Client: An arginine projects from a helix of my target, a bacterial DUF86 domain-containing protein, toward both heavy-chain and central interface loops of an antibody Fv.

The target is: MSSKPRKWKFRLRHVLEAIDRIEAYTSGLTVDQMAADRQRLDAVVWNLTVIGEAVRHIPDTVVSSYPEVPWSQMRGIRNRIVHEYDRLDTDIIWNVVQNELPPLIPVLQRILLEAAE

The starting Fv is: VH: DVQLQESGPSLVKPSQTLSLTCSVTGDSDDDDLWSWIRKFPGNRLEYMGYVDYDGSQNYNPSLKSRISITRDTSKNQYYLDLNSVTTEDTATYYCANTEIRYWGQGTLVTVSA VL: DIVLTQSPATLSVTPGNSVSLSCRASQSVGDLLHWYQQKSHESPRLLIKFASTLVSGIPSRFSGSGSGTDFTLSINSVETEDFGMYFCQQNLRTNPTFGGGTKLEIK

Folding the sequences together gives this model.
Amino acid sequence: MSSKPRKWKFRLRHVLEAIDRIEAYTSGLTVDQMAADRQRLDAVVWNLTVIGEAVRHIPDTVVSSYPEVPWSQMRGIRNRIVHEYDRLDTDIIWNVVQNELPPLIPVLQRILLEAAE
Amino acid sequence: DVQLQESGPSLVKPSQTLSLTCSVTGDSDDDDLWSWIRKFPGNRLEYMGYVDYDGSQNYNPSLKSRISITRDTSKNQYYLDLNSVTTEDTATYYCANTEIRYWGQGTLVTVSA
Amino acid sequence: DIVLTQSPATLSVTPGNSVSLSCRASQSVGDLLHWYQQKSHESPRLLIKFASTLVSGIPSRFSGSGSGTDFTLSINSVETEDFGMYFCQQNLRTNPTFGGGTKLEIK
Repeated sequence: MSSKPRKWKFRLRHVLEAIDRIEAYTSGLTVDQMAADRQRLDAVVWNLTVIGEAVRHIPDTVVSSYPEVPWSQMRGIRNRIVHEYDRLDTDIIWNVVQNELPPLIPVLQRILLEAAE
Repeated sequence: DVQLQESGPSLVKPSQTLSLTCSVTGDSDDDDLWSWIRKFPGNRLEYMGYVDYDGSQNYNPSLKSRISITRDTSKNQYYLDLNSVTTEDTATYYCANTEIRYWGQGTLVTVSA
Repeated sequence: DIVLTQSPATLSVTPGNSVSLSCRASQSVGDLLHWYQQKSHESPRLLIKFASTLVSGIPSRFSGSGSGTDFTLSINSVETEDFGMYFCQQNLRTNPTFGGGTKLEIK
């Protein structure tokens, strides 16, 4: 058997799972309520880094096949949400959670369903 | 083509552990993962969960305290253990890929004294 | 959990007539709603993905419509092989849920 491409479907499943956890942690809150609960904020941030790490491992062939996905923005999430001295930017975090993550769900689910032949 | 075959006992007593095996054969992608789904009498379907490639557990919250899904990649087999069963766990149990595109034939498990 | 409510529970139809089956979600699922058919003694078969996309190999008499919370599966000119159970399923969250099903039976 020739070598096979690195496993990547589970990386997309990890992204979807992280989005789902973030939604559960932030549903019904305001940005101020999220930011005031440090334990919750840390959990949201951890899952944002899970997303970035998972995307870093997606093969270039998959990335090029689905250019509608903002792969580079997802890979760079950690740098986008952190200010100087590793301080969190809660307004950027909130914008990612509310506006950038939800549109990814249908696209990633479509990729996975199409790949499950 | 991929073939999915559920196997295990058809009768389990209350309070015991229900244990089933999903055997995956044929041309499967080693990046595929397999889930358990059950259909109750009266036709209600319930997604049970899967275990990921890295061992992380993705279980239906309603079953989380009683369910364990494990895998043996050398045999391409996936195992369901459901603890402390009651008659309400009587159902036809299916394995399916995690995207719910392909299903096994199903196996009926009756929980009865 | 996102609850999917299918109606009617049973639908009796004479072959050749057309039918529509309803699925309603307790919250918006966008287009992440899929339809399955399960005939007697068979495993479920995916018919429609993403609310309206017909799966390759499924007869064109099947169609799906809707988005958000209200979804419809339509079967034009029902054939005898179409009788069985129909389920909707959503995957907006990582714990998918199914509707209670509609039994399509001969009148």

Consultant: That is Arg13. All structures here, and all verdicts on whether binding rises, falls or holds, are computed rather than measured. Numbering runs sequentially along each chain, and residues without a heavy-chain or light-chain label are the target's.

Client: Would heavy-chain D32N/D52E with light-chain G30L mature affinity?

Consultant: Yes, predicted affinity rises, making this the incumbent. Heavy-chain Glu52 gives up a His14 hydrogen bond but reaches Phe10 and forms a salt bridge with Arg13. Heavy-chain Asn32 trades a Lys9 salt bridge for a hydrogen bond, and light-chain Leu30 meets Pro106 where glycine offered nothing. Any of these could contribute.

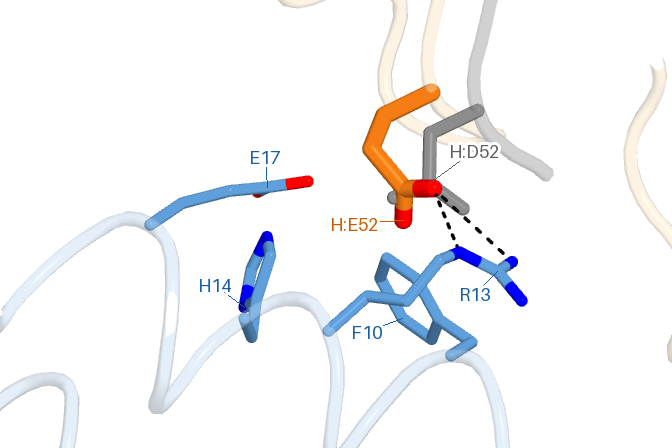
Heavy-chain D52E near Phe10, Arg13, His14 and Glu17, with the old side chain gray, the new orange and target residues blue. Here and below, any dashes link polar atoms that lie close in one sampled model; a bond that most other predictions lack is treated as absent in the text.

Client: Is heavy-chain E52N with light-chain N91S an improvement?

Consultant: Yes, a predicted improvement, and both carry forward. Heavy-chain Asn52 hydrogen-bonds to Glu17, plausibly relieving the glutamate's repulsion, while heavy-chain Glu99 regains its Arg13 salt bridge. Light-chain Ser91 keeps the backbone hydrogen bond to Gln109.

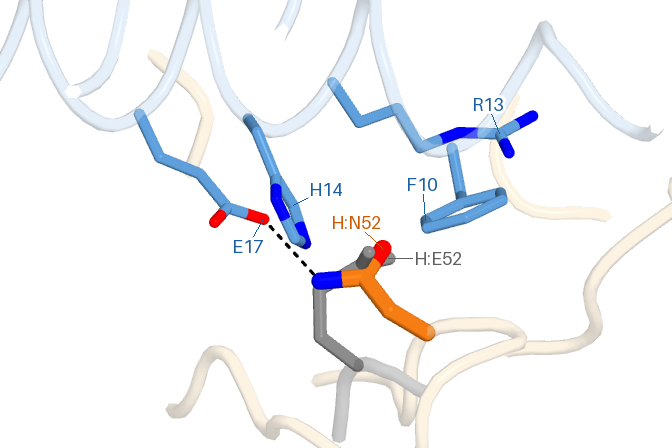
Heavy-chain E52N beside Phe10, Arg13, His14 and Glu17.

Client: What would you expect from heavy-chain Y53N with light-chain F50S/R93N?

Consultant: Expect much weaker binding, with no reliable placement of the Fv. In the incumbent, heavy-chain Tyr53 covers Lys7 and Phe10, light-chain Phe50 covers Arg110 and Leu113, and light-chain Arg93 pairs with Asp20 and Glu23. Small neutral replacements probably cannot supply that surface or charge.

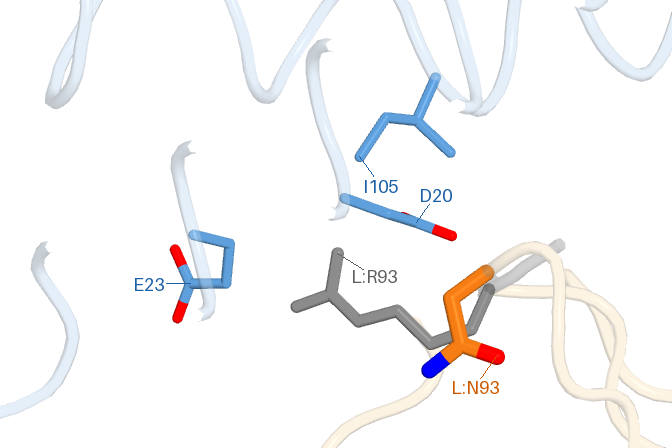
Light-chain R93N, overlaid on the earlier pose, with Asp20, Glu23 and Ile105.

Client: Does heavy-chain L33Y/D54L count as affinity-maturing?

Consultant: No, it erodes predicted affinity. Heavy-chain Tyr33 adds Phe10 to its Arg13 contact, but heavy-chain Leu54 cannot hydrogen-bond to His14, and heavy-chain Asn52 loses its bond to Glu17. The added bulk may disturb this polar network.

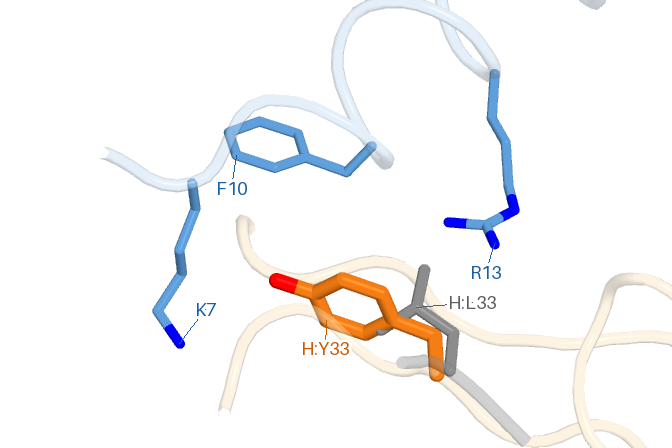
Heavy-chain L33Y with Lys7, Phe10 and Arg13.

Client: Does heavy-chain Y50K/E99L improve on the incumbent?

Consultant: No, it is a large predicted step backward, without a dependable pose. Heavy-chain Tyr50 lies against Arg13 and bonds to Glu17; heavy-chain Glu99 pairs with Arg13 and touches Leu112, Leu113 and Ala116. Removing that acid while adding a positive charge likely makes Arg13 unwelcome.

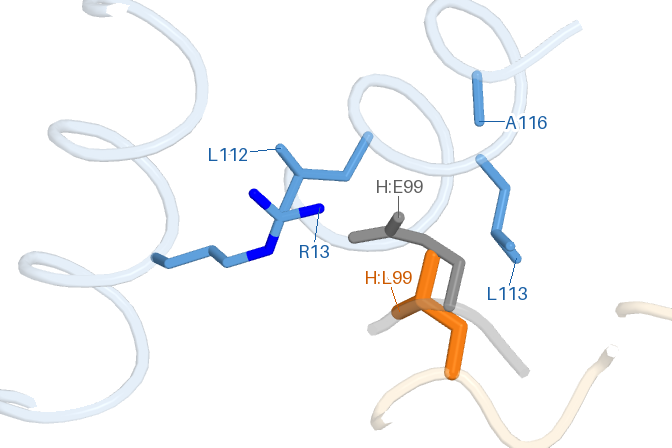
Heavy-chain E99L among Arg13, Leu112, Leu113 and Ala116.

Client: What should I expect of heavy-chain T98Q with light-chain D31N/V55N?

Consultant: Expect weaker binding, likely. Heavy-chain Gln98 gains a hydrogen bond to Arg13, but heavy-chain Glu99 loses its salt bridge there. Light-chain Asn31 gives up the Arg110 salt bridge, and light-chain Asn55 only grazes Glu117. The lost charge pairs may outweigh the gain.

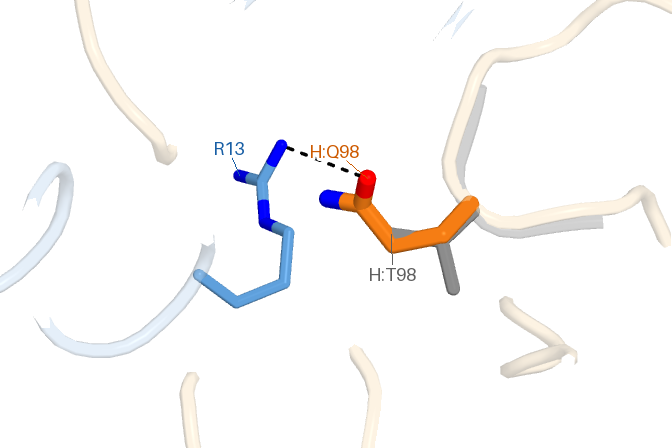
Heavy-chain T98Q next to Arg13.

Client: Would heavy-chain D31S/Y53L mature affinity?

Consultant: No, predicted affinity stays about flat, so the incumbent stands. Heavy-chain Leu53 covers Lys7 and Phe10 as tyrosine does, suggesting a ring is optional. Heavy-chain Ser31 still touches Lys7 and Lys9, though without aspartate's bonds to the Trp8 and Lys9 backbone.

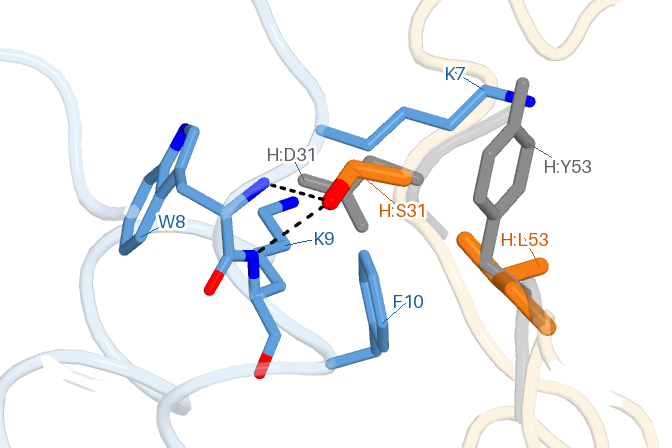
Heavy-chain D31S/Y53L along Lys7, Trp8, Lys9 and Phe10.

Client: Is heavy-chain N52D/T98D with light-chain D31W an improvement?

Consultant: No, the prediction is far worse and the binding position uncertain. Heavy-chain Asp52 would put negative charge back beside Glu17, heavy-chain Asp98 would add more where threonine touches Arg13, and light-chain Trp31 cannot form the Arg110 salt bridge. Their effects cannot be separated.

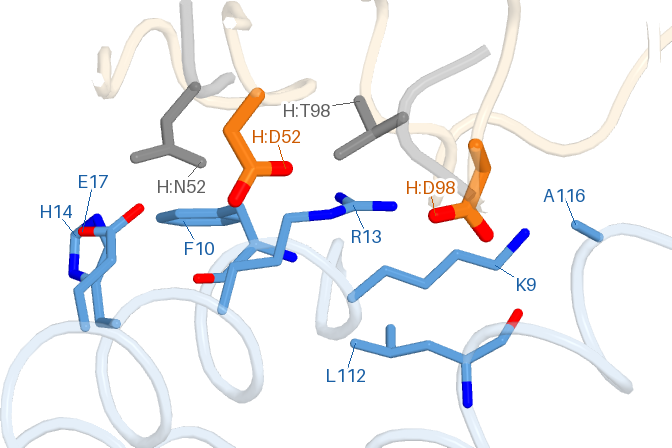
Heavy-chain N52D/T98D, overlaid on the earlier pose, with Lys9, Phe10, Arg13, His14, Glu17, Leu112 and Ala116.

Client: What would you expect from heavy-chain N32G/Y50E?

Consultant: Expect binding to weaken. Heavy-chain Gly32 loses the Lys9 hydrogen bond. Heavy-chain Glu50 replaces a ring that contacts Arg13 and Glu17 with an acid that probably repels Glu17.

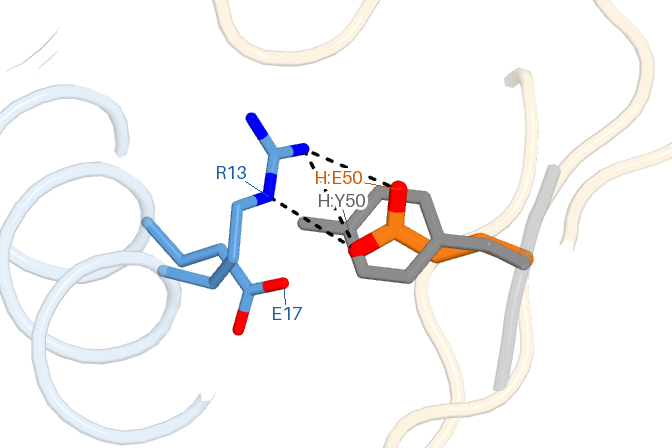
Heavy-chain Y50E near Arg13 and Glu17.

Client: Is heavy-chain D31G/Y102G affinity-maturing?

Consultant: No, computed affinity falls. Heavy-chain Gly31 makes a backbone bond to Arg13 but abandons Lys7, Trp8 and Lys9, while heavy-chain Gly102 loses a faint contact with Ala116 and Glu117. Heavy-chain Asp29 finds Arg6, apparently too little compensation. Glycines may also loosen the loops.

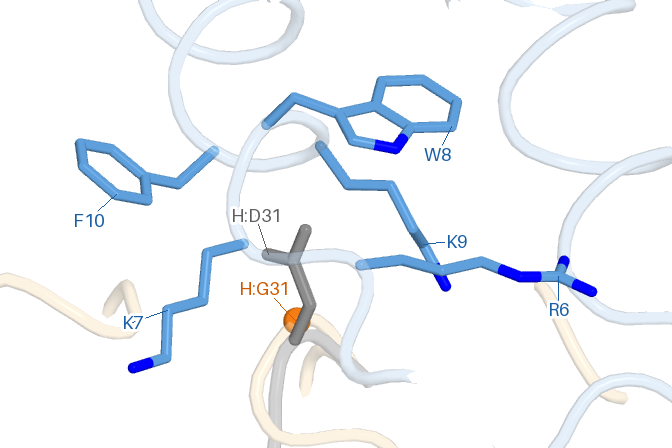
Heavy-chain D31G with Arg6, Lys7, Trp8, Lys9 and Phe10.

Client: Does heavy-chain L33A with light-chain L92Y beat the incumbent?

Consultant: Yes, it is a predicted improvement and becomes the incumbent. Heavy-chain Ala33 still touches Arg13, and heavy-chain Asn52 gains a hydrogen bond to that arginine, perhaps because there is more room. Light-chain Tyr92 rests on Ile105 as leucine did. Either substitution could be responsible.

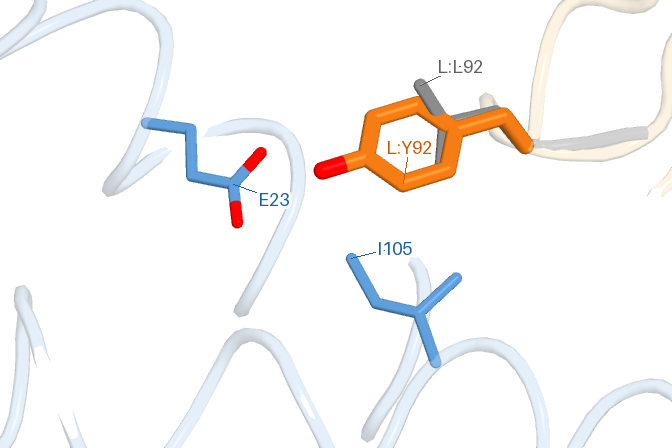
Light-chain L92Y beside Glu23 and Ile105.

Client: What would happen with heavy-chain D31K and light-chain R93Y?

Consultant: Expect much weaker binding. Heavy-chain Lys31 touches only Lys7, losing the bonds to the backbone of Trp8, Lys9 and Phe10. Light-chain Tyr93 leaves Asp20 and Glu23 for Ile105 and Gln109. Charge matching probably suffers at both ends of the site.

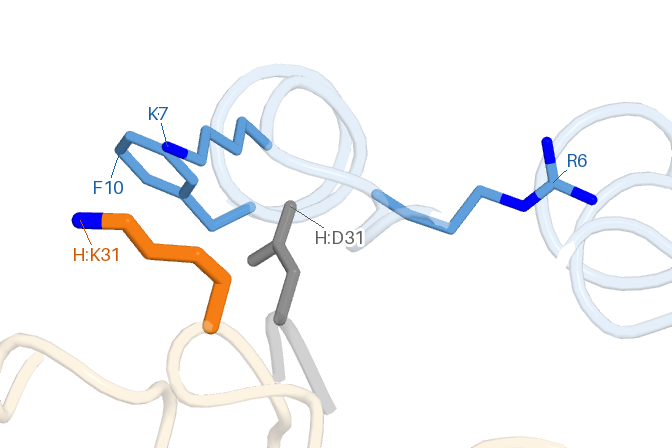
Heavy-chain D31K with Arg6, Lys7 and Phe10, the old binder overlaid on the new pose.

Client: Would heavy-chain N32D/A33L/N52E mature affinity?

Consultant: No, it erodes predicted affinity, although heavy-chain Asp32 and Glu52 form salt bridges with Lys9 and Arg13. Heavy-chain Leu33 touches Arg13 just as alanine does, and the bond from heavy-chain Asn52 to Glu17 is gone. Linking Arg13 and Glu17 may matter more than extra charge pairs.

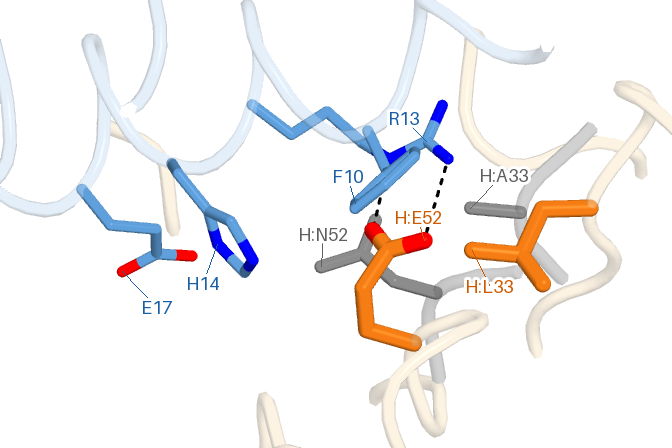
Heavy-chain N52E/A33L near Phe10, Arg13, His14 and Glu17.

Client: Is heavy-chain N58F with light-chain S91N an improvement?

Consultant: No, it is a large step backward in the predictions. Light-chain Asn91 adds a hydrogen bond to Gln109, but heavy-chain Phe58 loses touch with Glu17. Heavy-chain Tyr50 also comes off Arg13, and light-chain Thr94 off Leu16, so the ring may be displacing its neighbours.

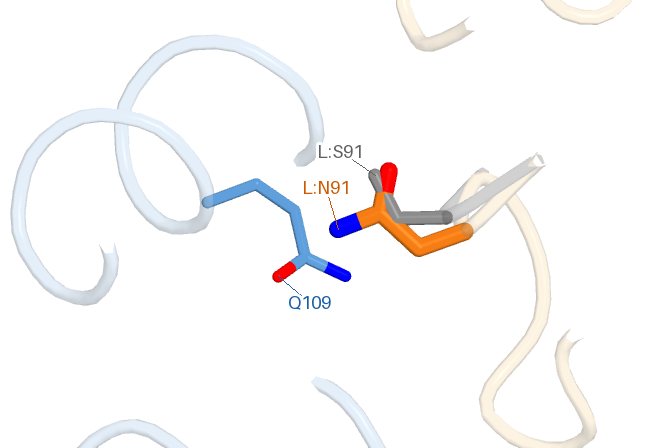
Light-chain S91N beside Gln109.

Client: What would you expect from heavy-chain Y53K with light-chain L30E/F50Y?

Consultant: Expect far weaker binding. Heavy-chain Lys53 loses Phe10 and puts positive charge next to Lys7, a plausible cause. Light-chain Glu30 still meets Pro106, and light-chain Tyr50 still covers Arg110 and Leu113, so their contacts explain little.

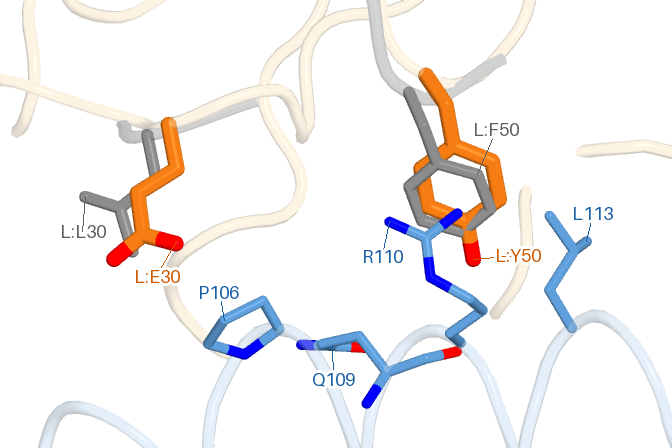
Light-chain F50Y/L30E with Pro106, Gln109, Arg110 and Leu113.

Client: Would heavy-chain N32D/N52E with light-chain S91N be affinity-maturing?

Consultant: No, modelled affinity drops. The Lys9 and Arg13 salt bridges appear again, along with the extra Gln109 bond. However, heavy-chain Glu52 sits close to Glu17, probably repelling it, and heavy-chain Ser56 loses its hydrogen bond to His14.

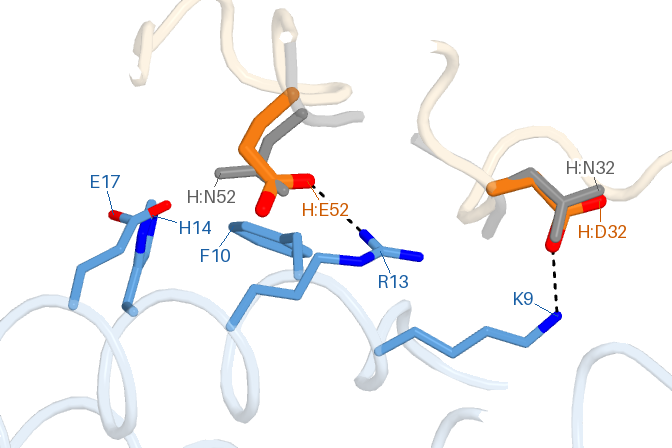
Heavy-chain N52E/N32D with Lys9, Phe10, Arg13, His14 and Glu17.

Client: Which design comes out best overall?

Consultant: The one carrying heavy-chain D32N/L33A/D52N and light-chain G30L/N91S/L92Y. It is predicted to bind far better than the start, with a confidently modelled interface.

Its sequence is: VH: DVQLQESGPSLVKPSQTLSLTCSVTGDSDDDNAWSWIRKFPGNRLEYMGYVNYDGSQNYNPSLKSRISITRDTSKNQYYLDLNSVTTEDTATYYCANTEIRYWGQGTLVTVSA VL: DIVLTQSPATLSVTPGNSVSLSCRASQSVLDLLHWYQQKSHESPRLLIKFASTLVSGIPSRFSGSGSGTDFTLSINSVETEDFGMYFCQQSYRTNPTFGGGTKLEIK

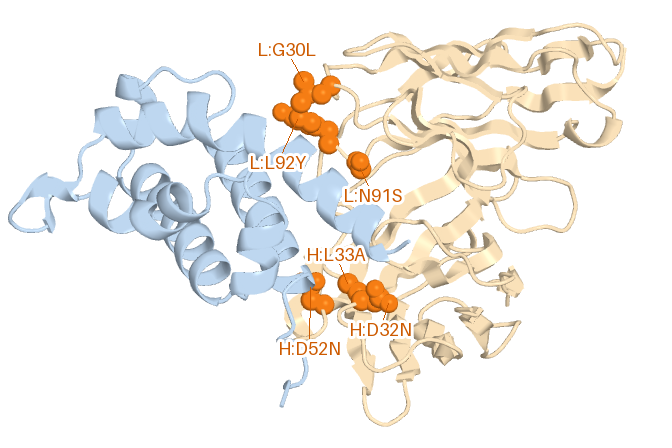
The final complex, target pale blue and binder pale orange, with side chains that differ from the start as orange spheres.

Client: So what does this target want from a binder?

Consultant: Most substitutions come in groups, so individual preferences are inferences. Around Arg13 and Glu17, the predictions favor heavy-chain Tyr50 and a neutral hydrogen-bonding Asn52, with a small heavy-chain Ala33 nearby and heavy-chain Glu99 supplying the countercharge. Along Lys7 to Phe10, they favor aspartate at heavy-chain 31 and hydrophobic surface at heavy-chain 53, with serine and leucine tolerated there together.

Elsewhere, they favor light-chain Arg93 against Asp20 and Glu23, light-chain Asp31 against Arg110, and light-chain Ser91 beside Gln109. Light-chain Leu30, Phe50 and Tyr92 cover Pro106, Leu113 and Ile105 respectively.

They disfavor acids facing Glu17, lysines facing Lys7 and, more tentatively, aromatic bulk at heavy-chain 33 or 58. An added salt bridge or hydrogen bond does not by itself mean better predicted binding.